The target was the ChsH2 C-terminal OB-fold domain-containing protein from Paracoccus.

Target sequence: MAAPSTASLGPEAEYLQALREGRFCFQRTAAGRAVFPPRLAAPGDGAALEWAQSSGRGRVHAVTEQPQKPPAPSRIIAIVEMEEGFRLLSRIETEVPVRIGQCLRAVIAGESDPPHVFFVPQGEQDEG

Starting nanobody, numbered sequentially along the chain: QVQLQESGGGLVQPGGSLRLSCAASGFTLRDELMNWVRQAPGEGREWVSSIIHVAGLTYYADSVKGRFTIARDNVKNTLYLLMDSLKSDDTAVYYCARTDGWFIIRTLGNLSWGQGTQVTVSS

Predicted starting complex, target first:
């Protein structure tokens, strides 16, 4: 029996491997529609997807605090809207309050298990 | 415009301590992800430590964890690396660096560098 074919990683595994390599990736259709989380094919029409790297810039779309047992501070959980037009649920790490519309920058924790992104506040001066 | 100037290096005996300083101009340290990186003679650069001030987060390479402390003084716009329990393997030029663009923990990508300060741990 011939050796098994070289299996490609599934979309989630490819996403996680990119994070280990320091790349925050999402997917796009040929028409340019952003797709996240990673999938085999575009929702709705099944269009083929290509990988793309995010700029890492986003904004708070929705935000809530998750209380922790004192004295631990609350966690901040947000829906982050990326400038590329996709959204994700993520943590915001911050010493200061954040509000809807706050500019954020992704931080890649590629050596974590599993690898992930979180977000930190970013000043408006970098909007150029 | 952006300038980073390291100082505080020198010759020290094993087990000794040093404090490195990095004066920053042209930007505000509190708004940036800042790093210490080192390069031993004949070796590639090695990430040492990072601080994300707005998040209250600090990170250290395993080789220095427990011995080194990254800190900053936002009034003086100065980054520090406090080095204790120094070993000969710590001999290197130490660079202060600002992350440009992407924030990637524990990597050397997209950094703006200072000129470096020599640390020599004599055996």
């Amino acid at each position: 029996m011939a050796a098994p074919s070289t299996a490609s990683l599934g979309p989630e595994a490819e996403y996680l491997q990119a994070l280990r390599e320091g790349r925050f990736c999402f997917q796009r259709t040929a028409a340019g529609r952003a797709v996240f989380p990673p999938r085999l094919a575009a929702p709705g029409d099944g269009a083929a997807l290509e990988w793309a790297q995010s700029s890492g810039r986003g904004r708070v779309h929705a935000v809530t605090e998750q209380p922790q047992k004192p004295p631990a501070p609350s966690r901040i959980i947000a829906i982050v809207e990326m400038e590329e037009g996709f959204r994700l649920l993520s943590r915001i790490e911050t010493e200061v309050p954040v509000r809807i519309g706050q500019c954020l920058r992704a931080v890649i924790a590629g050596e974590s298990d599993p690898p992930h992104v979180f977000f930190v506040p970013q000043g408006e001066q970098d909007e150029g | 415009q952006v300038q980073l100037q390291e100082s505080g290096g020198g010759l020290v005996q094993p087990g000794g301590s040093l404090r490195l300083s990095c004066a920053a101009s042209g930007f505000t340290l509190r708004d940036e992800l800042m790093n210490w990186v080192r390069q031993a003679p004949g070796e590639g650069r090695e990430w040492v430590s990072s601080i994300i001030h707005v998040a209250g987060l600090t990170y250290y390479a395993d080789s220095v964890k427990g011995r080194f402390t990254i800190a900053r003084d936002n009034v003086k716009n100065t980054l520090y690396l406090l080095m204790d329990s120094l070993k000969s393997d710590d001999t290197a030029v130490y660079y202060c660096a600002r992350t440009d663009g992407w924030f990637i923990i524990r990597t050397l990508g997209n950094l703006s560098w200072g000129q470096g300060t020599q640390v020599t741990v004599s055996s």

All structures and changes in binding described here were predicted by computation, and none was measured.

The first variant, I104V in CDR3, was expected to enhance affinity over the starting nanobody. Both isoleucine and valine rested against target G22 and I108, but the neighboring binder residue W102 left target S55 and G56 for G22, R23 and Q53. The shorter side chain may have let the loop settle differently while keeping its nonpolar contact. This variant became the running best.

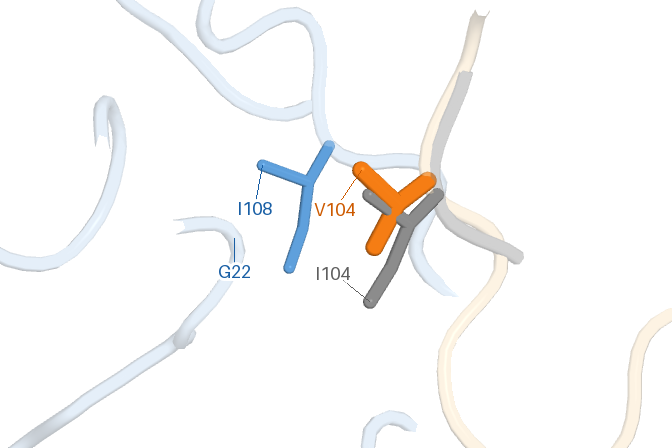
I104V beside target G22 and I108, with the old side chain in gray, the new one in orange and target residues in blue. Throughout, dashed lines are the polar contacts of just the one model drawn; the text follows the consensus of the predictions, so the two can differ.

L57M, in CDR2, was computed to be unfavorable. Methionine met the same target residues as leucine, E93 and F118, so the contacts did not account for the loss. The compact, branched leucine, which was retained, possibly fitted there better than a flexible chain.

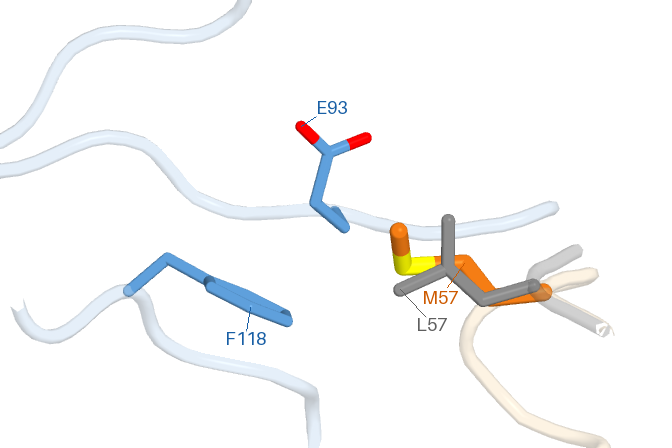
L57M with target E93 and F118.

Reversing a CDR1 charge with E32K was expected to reduce affinity, and the substitution was dropped. Neither glutamate nor lysine made a lasting contact with the target, which left the result without a direct structural explanation.

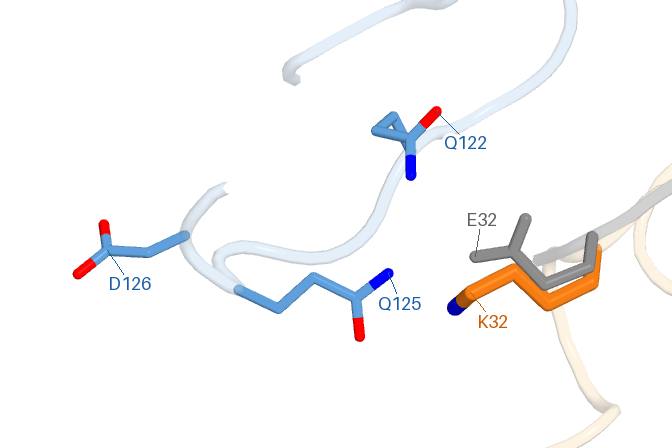
E32K, shown with target Q122, Q125 and D126.

The CDR3 substitution V104A was computed to be unfavorable relative to the running best. Valine had lain against target G22 and I108, whereas alanine only grazed I108. Among the surrounding changes, binder E32 gained a salt bridge to target R105, and binder D31 lost its hydrogen bond to the backbone of target G123. A methyl group was probably too small to cover this patch, and valine stayed.

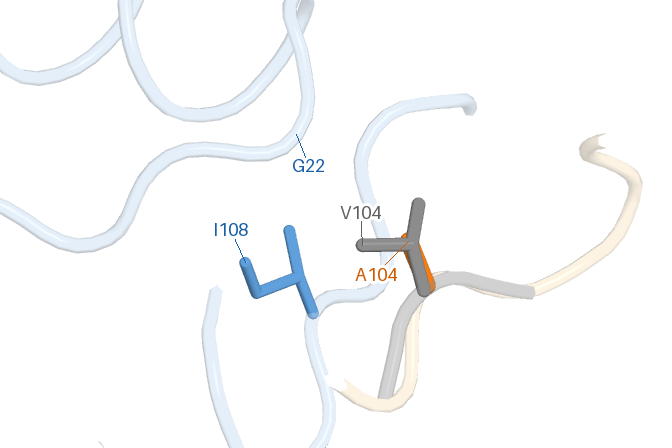
V104A next to target G22 and I108.

With D31K in CDR1, affinity was expected to fall. Aspartate had contacted target Q122 and hydrogen-bonded to the backbone of G123, while lysine made only a glancing contact with G123. A lysine side chain cannot accept a hydrogen bond as a carboxylate does, which plausibly explained the cost. The running best kept D31.

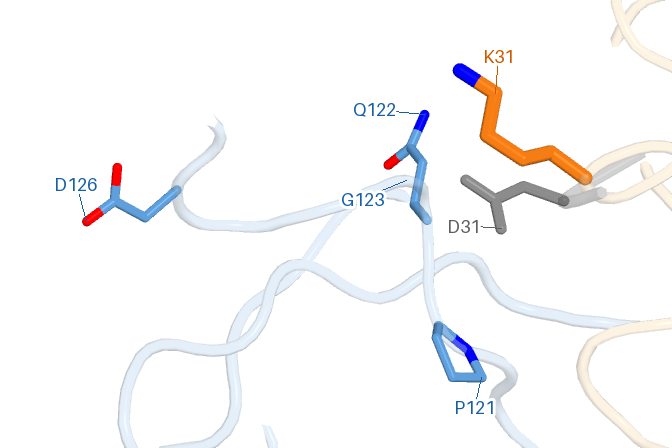
D31K and target P121, Q122, G123 and D126.

I105M, in CDR3, was expected to reduce affinity. Methionine preserved the main-chain hydrogen bond with target I108 and added contacts with V107 and F118. However, binder I52 lost target V107, binder D31 lost its bond to target G123, and the backbone bond with target E95 passed from binder V54 to A55. The longer chain seemed to gain its contacts at the expense of other residues, and it was not carried forward.

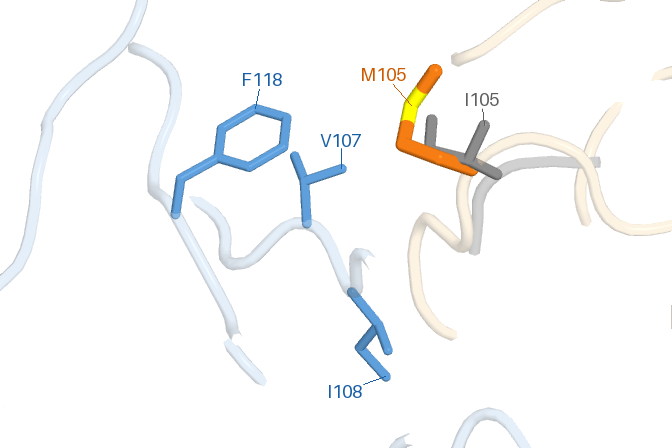
I105M among target V107, I108 and F118.

The variant carrying A55V in CDR2 was computed to be strongly unfavorable. Alanine had sat against target E93 and V120; with valine, the nanobody shifted on the target and this residue met P121 instead. The hydrogen bonds from binder V54 to target E95 and from binder D31 to target G123 disappeared, as did the contact of binder L57 with target F118. The site apparently lacked room for a branched side chain, so alanine remained.

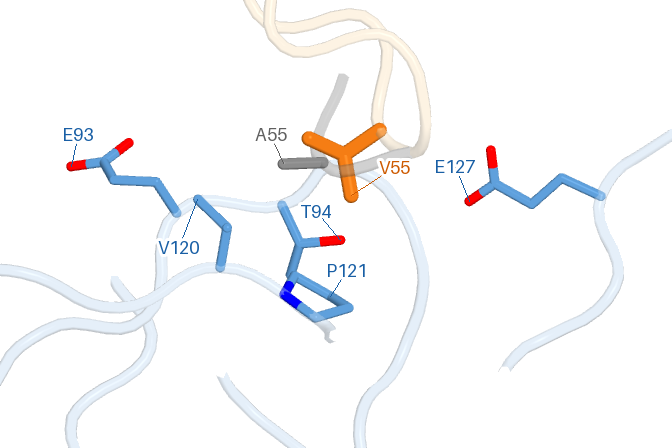
A55V, with the old binder superimposed on the new pose, near target E93, T94, V120, P121 and E127.

One position along, G56M was expected to reduce affinity greatly. The binder's glycine had scarcely reached target E95, and methionine pressed against it. Meanwhile, target V120 exchanged binder I52 and A55 for V54, and binder D31 lost its bond to target G123. Either the added bulk or the loss of glycine's backbone freedom may have distorted the CDR2 turn. The running best was unchanged.

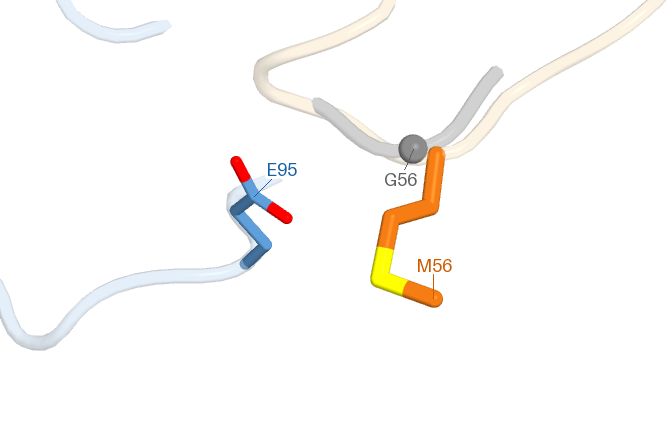
G56M alongside target E95.

W102I, in CDR3, was computed to be favorable. Tryptophan had spread over target G22, R23, Q53, S54 and I108, with a hydrogen bond to the S54 backbone. Isoleucine gave up that bond, kept I108 and reached target F24, G56 and A106. The smaller aliphatic group likely nestled into this hydrophobic patch better than the broad indole ring could. W102I joined I104V in the running best.

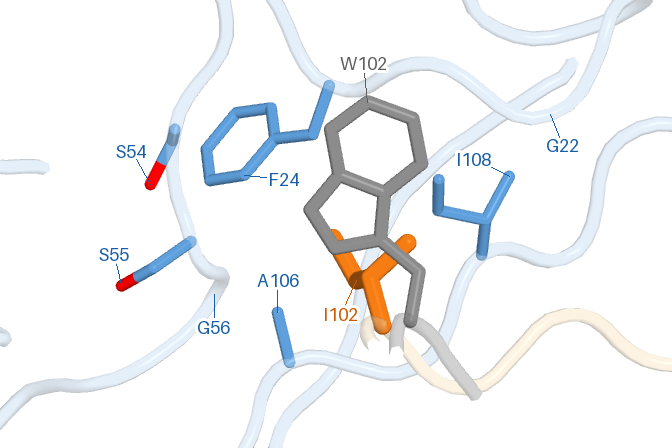
W102I with target G22, F24, S54, S55, G56, A106 and I108.

At the adjacent position, F103R was expected to leave affinity about the same. Arginine kept phenylalanine's contacts with target R105 and V107 and its backbone bond with I108, but lost V120. It formed a hydrogen bond to target Q122 while bringing a positive charge close to that of R105, and binder I102 lost target F24, G56 and A106. The gains and losses may have canceled, and the substitution was not adopted.

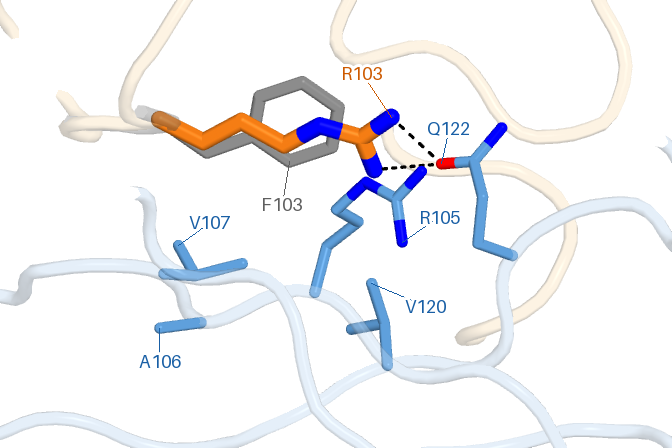
F103R beside target R105, A106, V107, V120 and Q122.

A large reduction in affinity was expected from I102T in CDR3. Threonine still touched target A106 and I108 and made a hydrogen bond to the S55 backbone, but it no longer reached F24 or G56. Both threonine and tryptophan offered a hydrogen bond here and fared worse than isoleucine, suggesting that nonpolar packing near target F24 mattered more. Isoleucine was kept.

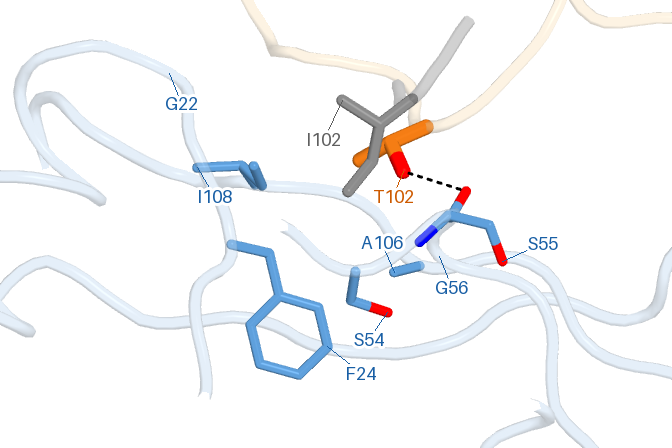
I102T amid target G22, F24, S54, S55, G56, A106 and I108.

In CDR2, L57W was computed to be highly unfavorable. Tryptophan lay against target E93 and F118 just as leucine had, so the contacts again gave no explanation. Together with L57M, the result suggested a preference for leucine's size and shape beyond hydrophobicity alone. Leucine stayed in the running best.

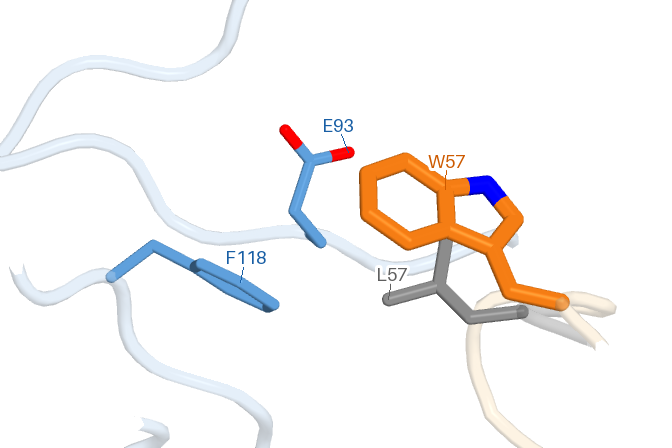
L57W next to target E93 and F118.

The CDR3 variant F103Q was computed to be roughly neutral. Glutamine lost the ring's contacts with target R105 and V120 but held on to V107 and the backbone bond with I108. Phenylalanine, arginine and glutamine all shared those two features, which may have been what this position mainly contributed. The running best continued with F103.

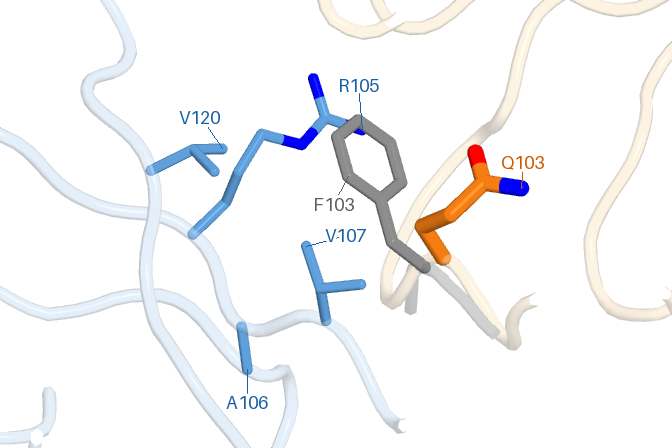
F103Q, shown with target R105, A106, V107 and V120.

For V104Q, also in CDR3, essentially no change in affinity was expected. Glutamine stayed against target I108 and lost valine's contact with G22. Since alanine had fared worse, reaching I108 seemed more important than being strictly nonpolar, although isoleucine's poorer showing implied that shape counted too. Valine was retained.

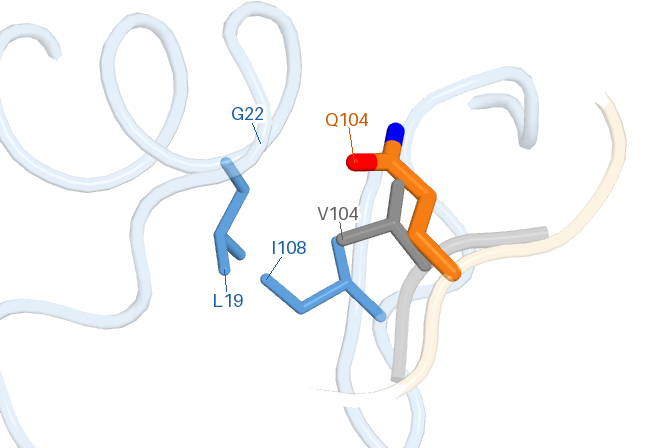
V104Q and target L19, G22 and I108.

H53P, in CDR2, was expected to enhance affinity. Histidine had only brushed target E95, whereas proline settled against V120. Around it, binder I52 moved from target V120 to F118, binder A55 moved from target E93 to T94, and binder V54 lost its backbone bond with target E95. Proline restricts the backbone and may have held the loop in a shape whose nonpolar packing outweighed the lost bond. The substitution was added to the running best.

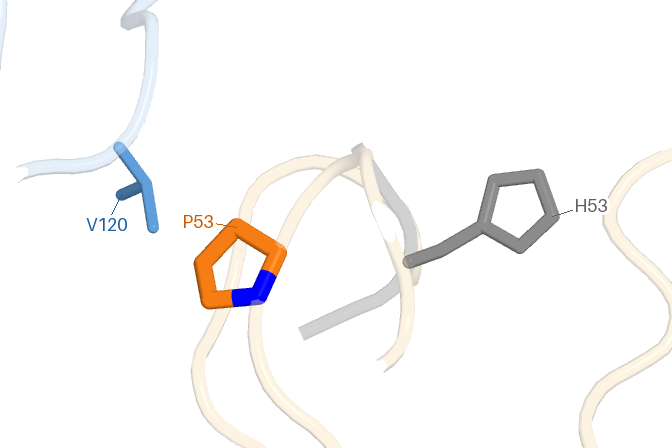
H53P beside target V120.

The best design overall combined H53P, W102I and I104V, which together were expected to enhance affinity greatly over the start. Its interface was predicted with confidence.

Final sequence: QVQLQESGGGLVQPGGSLRLSCAASGFTLRDELMNWVRQAPGEGREWVSSIIPVAGLTYYADSVKGRFTIARDNVKNTLYLLMDSLKSDDTAVYYCARTDGIFVIRTLGNLSWGQGTQVTVSS

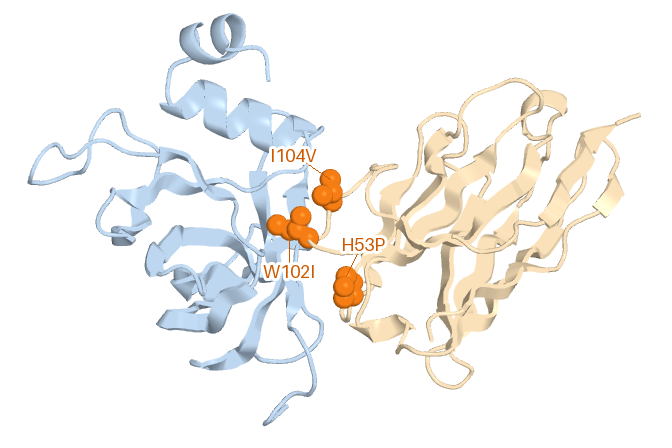
The whole final complex, with the target in pale blue, the binder in pale orange and the side chains changed by H53P, W102I and I104V as orange spheres.

The predictions favored a binder whose CDR3 ran along the target strand from R105 to I108. Main-chain hydrogen bonds joined binder F103 and I105 to target I108 and binder G101 to target R105, while binder R106 lay against target E111. Binder position 102 did best with a medium-sized aliphatic side chain, isoleucine, reaching target F24 and I108. Position 104 suited valine or glutamine against target I108, and position 105 preferred isoleucine to methionine. Position 103 was tolerant, accepting aromatic, charged and neutral polar side chains about equally.

In CDR2, the predictions favored compact residues over the target surface formed by E93, T94, F118, V120 and P121: proline at binder position 53, alanine at 55, glycine at 56 and leucine at 57, supported by I52 and V54. The changes most to be avoided were added bulk at binder positions 55 to 57 and the small, polar threonine at 102. Alanine at 104 and lysine in place of the acidic CDR1 residues at 31 or 32 also carried a predicted cost.